# Minibinder variants against a Rhodomicrobium DUF1579 protein

The surface covered by this minibinder is a stretch of β-strands and connecting loops on a DUF1579 domain-containing protein from Rhodomicrobium. The loops are rich in glycine and alanine, and the strands carry a mixture of hydrophobic and charged side chains. The binder has 64 residues, arranged as a long first helix, a second helix and a tail that includes a short third helix.

Target sequence, which may be one domain of the protein: MFKAVVATCTAALTLAAANPAFALCSSQGLELMKSLDGTWKGKGAVTPIGGSPERIACRISYSLAGGDKINQLITCAGAAWKIEAASRVTCTGNRVEGLFEEKVAHNTGAVTGSIDGNQLVFEADSPNFRGNFHVTFKATGSHIVSITQFDSAKGRQVPVASVQLTR

Starting binder: SEERERRRAERRRIRKELIAELRRLLAEEAGSMSEDDVGFNKFWLSLSENAEANDVDNEDLDLD

Co-folded model of the target and the binder:
Amino acid sequence: MFKAVVATCTAALTLAAANPAFALCSSQGLELMKSLDGTWKGKGAVTPIGGSPERIACRISYSLAGGDKINQLITCAGAAWKIEAASRVTCTGNRVEGLFEEKVAHNTGAVTGSIDGNQLVFEADSPNFRGNFHVTFKATGSHIVSITQFDSAKGRQVPVASVQLTR
Amino acid sequence: SEERERRRAERRRIRKELIAELRRLLAEEAGSMSEDDVGFNKFWLSLSENAEANDVDNEDLDLD
């Protein structure tokens, strides 16, 4: 009968040691998200695949939440259309994951990506849209957001949208 | 003002032309595009068609 007491103590210790390893957002990731905080405005272009480029203007607001999350509000427009989107993204280590909602075309989907140096690279994915995004930071108060797509005729990723943002 | 109204009318004309271009690309050139490229053009078309249906005007963003 004395065997049961020893087993109970051992089991309790193993459960405490088995906590899932959730990496905190890296110091580089936190620094990047802090540098985004605020409201940014910019201009750029978007090109339909096989079509002609159009000029666009954007306003993007970022806000930090909890020490590991960033909220984003996006309004972009060309002469012919407008996008209003919101996202919430969580950082774990150098990884980012979250959700987005685009309100004009009623698209919702997932965001997954990673932080590498001065770049955030992610995919936004929904039933009717998938895009590869690159956010590249400049030294002071500037970043570029670009979208690439695979062009089968050229056999490579090509830029289809780019916006330079300043605050 | 009359200049504001003229610019708004021009934006509507550009919108109709863009919708026609996107429809042509999807109808005639989609076979030479990846699924992602088709999806990108369809997404952009849906944004433009929504703006047309709701008579959206983008004066409140500084496009110039």

All structures and binding outcomes here are computational predictions, and none has been measured. Each variant is made from the running best and compared with it.

## The binder's tail

D62→L, in helix 3, gives a large predicted gain and becomes the running best. The starting design has no reliable placement on the target, whereas in the variant L62 rests against target G78 and its backbone hydrogen-bonds to target K43. Leucine may suit the exposed surface of a glycine better than a charged aspartate does, though there are no starting contacts to compare.

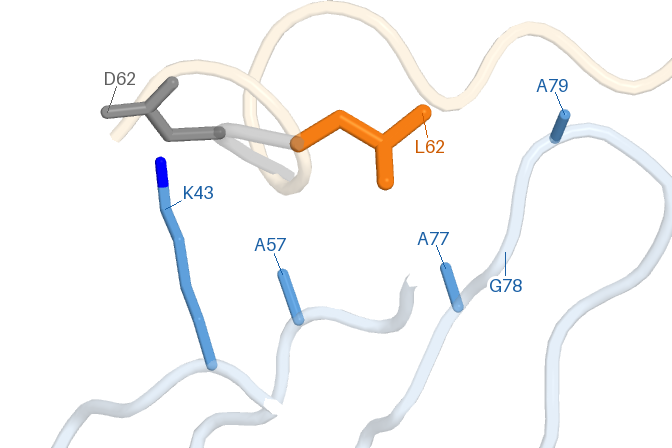
D62→L near target K43, A77 and G78, with the old side chain in gray, the new one in orange and target residues in blue. Here and below, any dashes link polar atoms that lie close in one sampled model; the discussion ignores those that don't recur across predictions.

## The main helices and their connecting loop

F43→Y + L47→G, both in helix 2, is a far poorer predicted binder. In the running best, F43 lies against target I83, E102, A105 and N107, and L47 against target W81, I83 and V104. The variant cannot be placed with confidence. Glycine removes a hydrophobic side chain and tends to loosen helices, while tyrosine adds a hydroxyl that may be hard to bury, so either could be responsible.

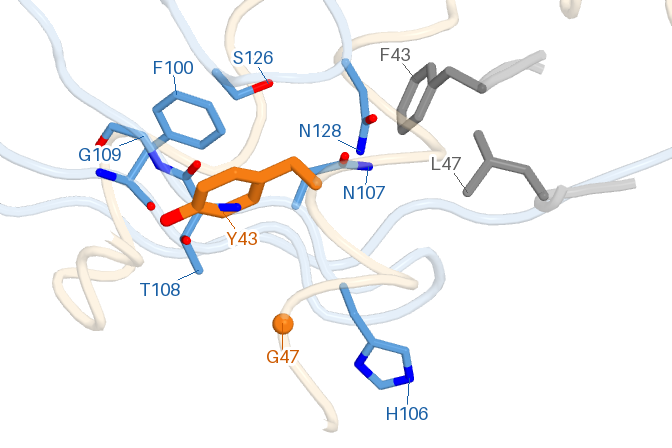
F43→Y + L47→G, overlaid on the earlier design's pose, with target F100, H106, N107 and N128 among the residues drawn.

R15→N + L25→H, in helix 1, is expected to reduce affinity sharply. R15 touches target A80 and L25 touches target G50, and with both replaced no dependable binding mode emerges. Asparagine is a poorer helix former than arginine and histidine is more polar than leucine, but their effects cannot be separated.

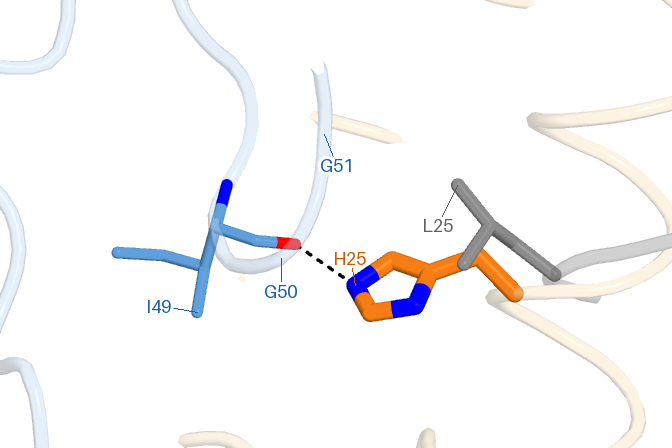
L25→H beside target I49, G50 and G51.

M33→R, in the loop between the main helices, is predicted to be very harmful. M33 only grazes target I49, yet the variant loses its well-defined position. A charge beside that isoleucine may be unfavorable, but so light a contact does not explain the size of the loss.

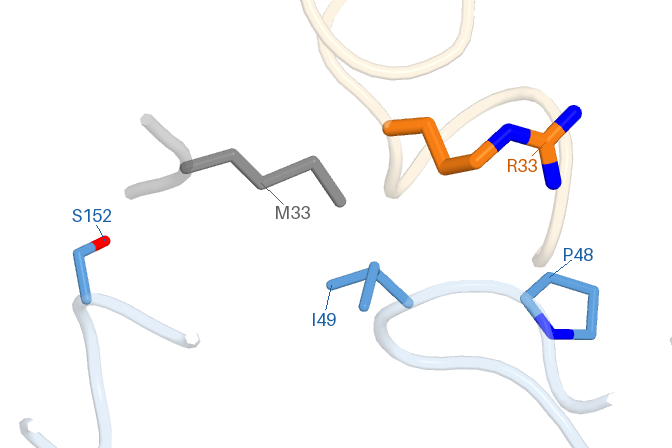
M33→R, overlaid on the earlier design's pose, with target P48, I49 and S152.

W44→L, in helix 2, produces a large predicted loss. W44 sits against target V46, P48 and W81, and with leucine there the binder's placement becomes uncertain. In this particular sequence background, the smaller side chain may leave the hydrophobic patch too thinly covered.

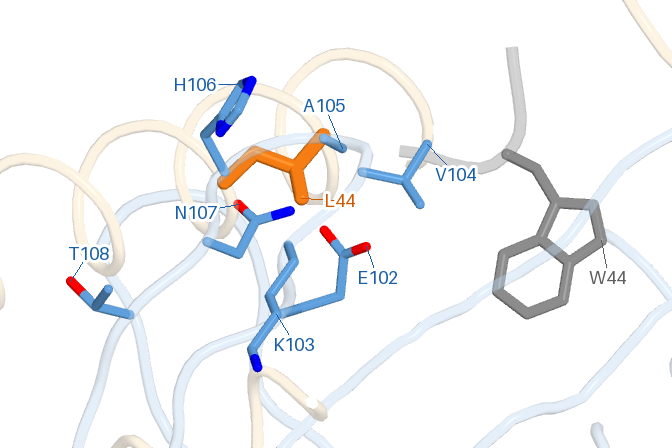
W44→L, overlaid on the earlier design's pose, with target residues E102 through T108.

## Helix 2 and the tail against the target's strands

D36→N, near the start of helix 2, is a poorer predicted binder. The salt bridge from D36 to target R130 gives way to a hydrogen bond with that arginine's backbone. Elsewhere, binder L47 gains contact with target A105 and binder D64 stops packing against target K41. The likely reading is that a neutral amide cannot fully replace the charge pairing.

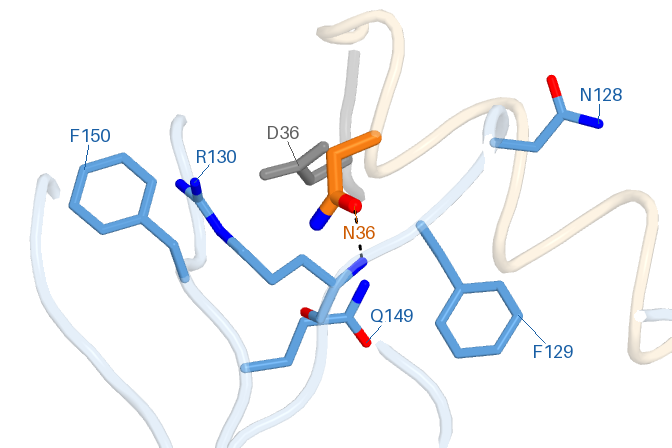
D36→N near target N128, F129 and R130.

D64→E, at the binder's C-terminus, is expected to reduce affinity greatly. D64 lies against target K41 and forms salt bridges with target K41 and R59, while the variant has no trustworthy pose. Glutamate keeps the charge, so its extra length may be the problem, although the contacts do not show why the cost is so high.

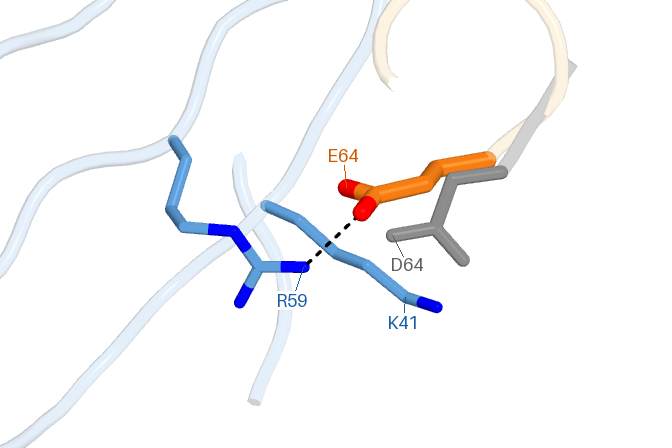
D64→E with target K41 and R59.

L61→M, in helix 3, is predicted to be strongly harmful. L61 nestles across neighboring strands, touching target A57, R59, T75, C76 and A77. With methionine, the complex is no longer modelled with confidence. Both side chains are hydrophobic, which suggests that a flexible, unbranched shape fits this site less well.

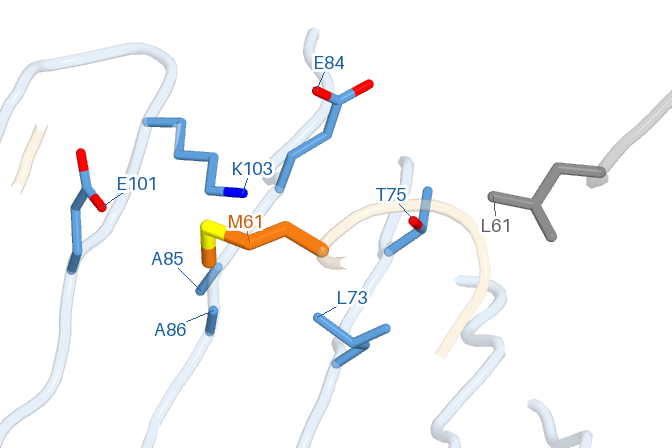
L61→M, overlaid on the earlier design's pose, with target L73, T75, E84 and E101 among the residues drawn.

D37→Q, in helix 2, is predicted to be helpful and joins L62 in the running best. D37 touches only target I49. Glutamine keeps that contact and also reaches target D151, forming a hydrogen bond, while binder F40 gains contact with target I49. The benefit plausibly comes from offering an acidic target residue a hydrogen-bond donor in place of another negative charge.

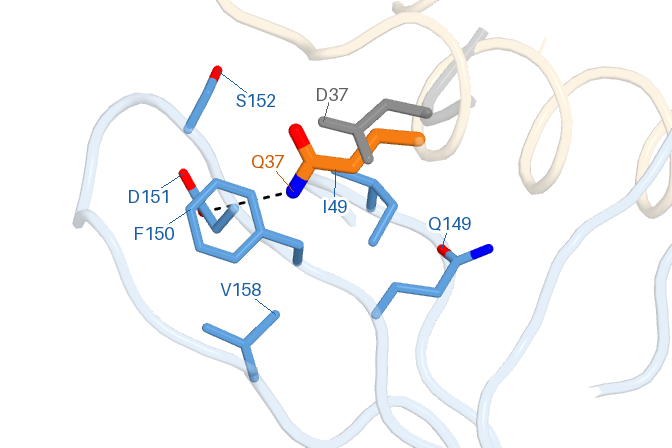
D37→Q among target I49, F150 and D151.

## Around the target's P48 and W81 loops

L18→F + W44→L, in helices 1 and 2, is a far better predicted binder, and both substitutions are carried forward. L18 touches only target A80, whereas F18 also reaches target P48, E54 and W81. At binder position 44, contact with target V46 and W81 persists, and target P48 replaces I83.

The phenylalanine may cover surface that the smaller leucine leaves available. However, L18→F is not tested alone, and this background differs from that of the earlier W44→L variant by Q37 as well. The gain belongs to the pair, and the effect of L44 evidently depends on the rest of the binder.

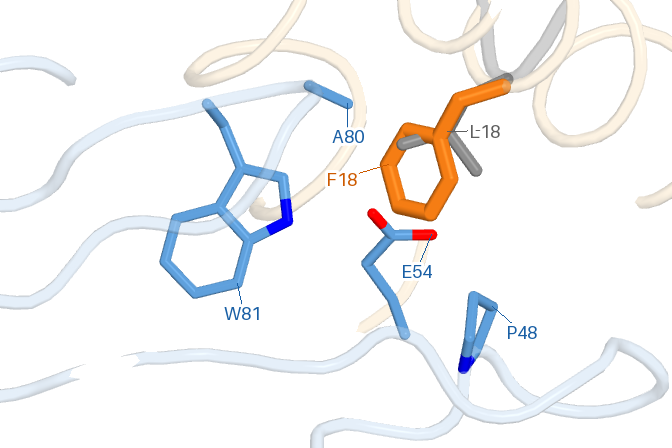
L18→F with target P48, E54, A80 and W81.

F18→V is predicted to be harmless but no improvement, so F18 stays. Valine retains target E54 and A80 and gives up P48 and W81, and the backbone hydrogen bond from binder L62 to target K43 disappears. The ring's extra contacts therefore seem dispensable, which argues against crediting the preceding gain to aromatic bulk.

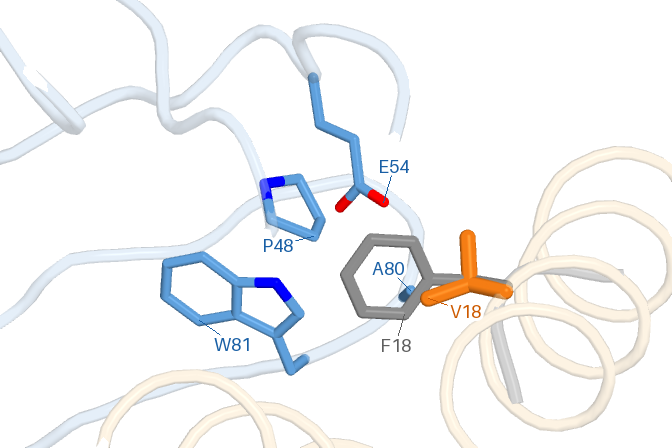
F18→V with target P48, E54, A80 and W81.

R15→F + G39→Q, in helices 1 and 2, brings a predicted loss. F15 touches target A80 as the arginine does, and Q39 only brushes target N128 and F129, little more than glycine manages. Binder S48 gains a hydrogen bond to the backbone of target A80. Against that, binder R11 loses packing with target A79, binder D36 loses packing with target R130, and binder L62 loses its bond to target K43. The cost may lie in these scattered shifts and cannot be assigned to either substitution.

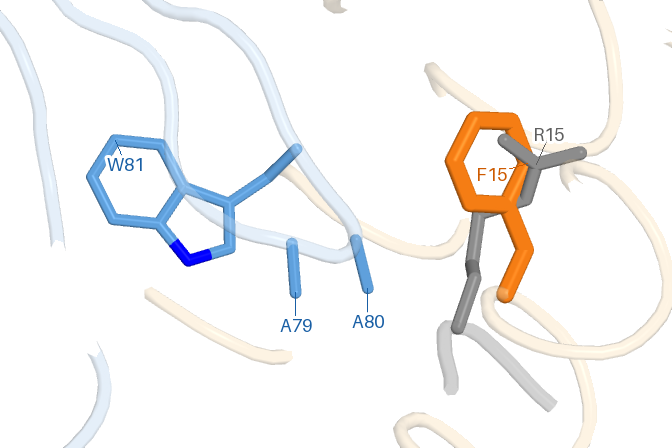
R15→F beside target A79, A80 and W81.

F43→D + N58→I, in helix 2 and the loop before helix 3, is expected to reduce affinity severely. F43 covers target I83, E102, A105 and F129, while aspartate merely skims target N128 and F129. I58 still touches target A77 but lacks the asparagine's hydrogen bonds to the backbone of target G78 and W81. Binder D36, V56 and L62 also lose contacts. Both changes look unfavorable, since one puts an acid near target E102 on a largely hydrophobic patch and the other removes a polar anchor.

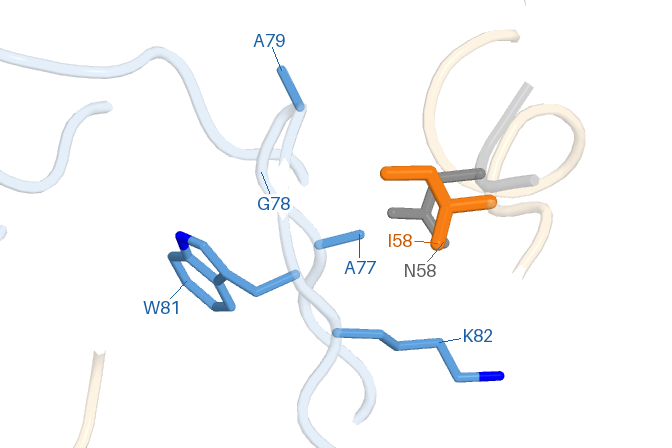
N58→I near target A77, G78 and W81.

## Along the face of helix 2

Q37→W is a poorer predicted binder. Tryptophan keeps contact with target I49, F150 and D151 and adds Q149, but it hydrogen-bonds to the backbone of target F150 instead of to D151. Binder S34 loses its own bond to that backbone, and binder D36 loses packing with target R130. The larger side chain appears to disturb a useful polar arrangement.

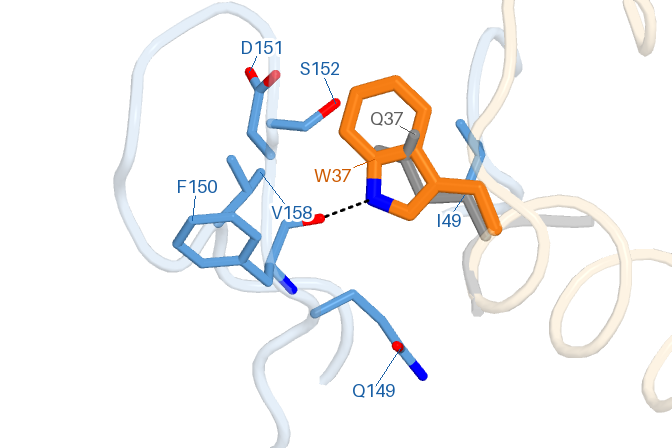
Q37→W among target I49, Q149, F150 and D151.

R11→K + L47→T, in helices 1 and 2, gives a large predicted loss. Lysine preserves the contact with target A79, but threonine leaves target W81, I83 and V104 and touches only A105. Binder N41 gains contact with target P48, while the tail loses interactions with target K82, K43 and K41. Lost hydrophobic coverage at position 47 is the likelier cause and agrees with the earlier variant containing G47, although neither isolates that position.

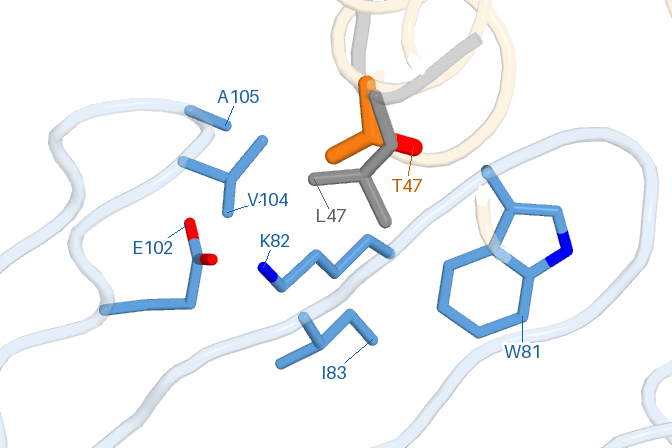
L47→T with target W81, I83, V104 and A105.

## The target's G50 loop and the tail site

L25→I + D64→N, in helix 1 and at the C-terminus, leaves predicted affinity about the same and is not carried forward. Isoleucine touches target G50 as leucine does. N64 exchanges the packing and salt bridge with target K41 for a hydrogen bond from its own backbone to that lysine. A negative side chain at position 64 thus seems unnecessary in this background.

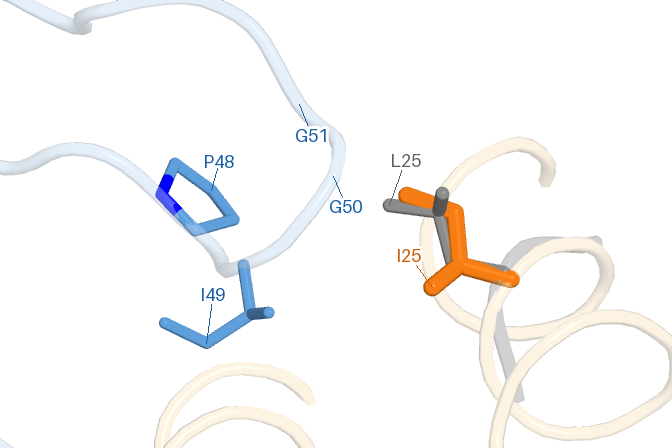
L25→I beside target P48, I49, G50 and G51.

L25→I + L61→F, in helices 1 and 3, is predicted to be neutral, and the running best is unchanged. I25 again meets target G50. F61 keeps the leucine's contacts, adds target C58 and makes a backbone hydrogen bond to target R59, while binder V56 parts from target K82 and binder L62 loses its bond to target K43. These changes may offset one another. Since a ring is accommodated here, size alone is unlikely to explain the earlier methionine result.

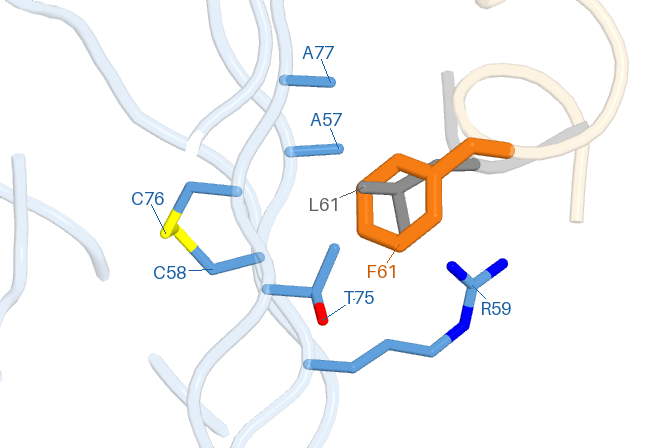
L61→F against target A57, C58, R59, T75, C76 and A77.

N41→I + N58→H, in helix 2 and the loop before helix 3, is predicted to be harmful. N41 lies against target I49 and hydrogen-bonds to its backbone, whereas isoleucine makes only glancing contact with target P48 and I49. H58 touches target A77, W81 and K82 but loses the bonds to the backbone of target G78 and W81. Binder E21 gains interactions with target G51 and S52, while binder F18, M33 and S34 lose some of theirs. The missing asparagine hydrogen bonds are a plausible cause, with each position's share unknown.

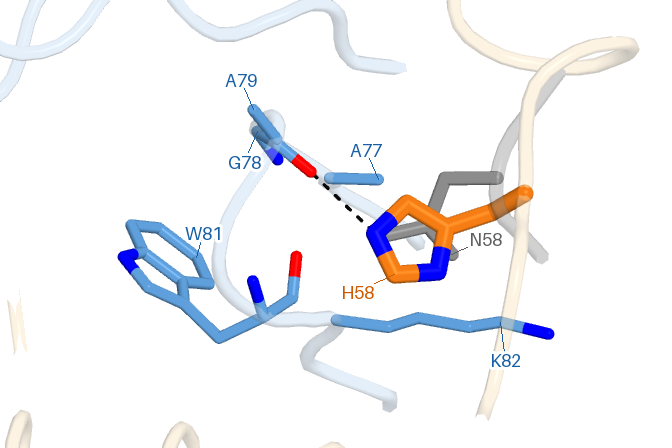
N58→H near target A77, G78, W81 and K82.

## The whole interface

The best design overall carries L18→F + D37→Q + W44→L + D62→L and is a far better predicted binder than the starting design.

Final binder: SEERERRRAERRRIRKEFIAELRRLLAEEAGSMSEDQVGFNKFLLSLSENAEANDVDNEDLLLD

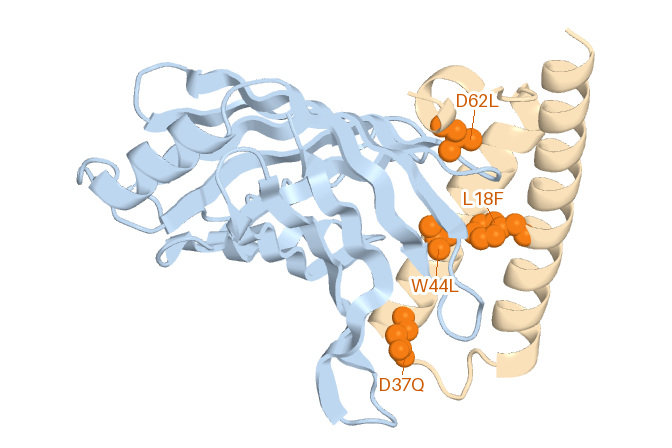
The final complex, with the target in pale blue, the binder in pale orange and side chains that differ from the start as orange spheres.

The predictions favor a hydrophobic face on helix 2. Binder F40 lies against target V46, I49, Q149 and V160, and binder F43, L44 and L47 cover the surface around target P48, W81, I83, V104 and F129. Variants with smaller or more polar residues at binder positions 43 and 47 fare much worse, though each carries two substitutions. Leucine at 44 is favored alongside Q37 and either F18 or V18, but not in the earlier background with L18 and D37.

Around that face, the predictions favor specific polar partners: an acid at binder position 36 for target R130, and glutamine at 37, in preference to aspartate or tryptophan, for target D151. Binder N41 and N58 hydrogen-bond to the target's loop backbones, and paired substitutions suggest keeping both. Methionine is preferred to arginine at binder position 33, and either leucine or isoleucine serves at 25. Neither pair that replaces binder R15 is favored.

In the binder's tail, the predictions favor leucine over aspartate at 62, and leucine or phenylalanine at 61 against the target's strands. Position 64 suits a short polar side chain, aspartate or asparagine, beside target K41. Methionine at 61 and glutamate at 64 are best avoided, since both bring large predicted losses despite looking conservative.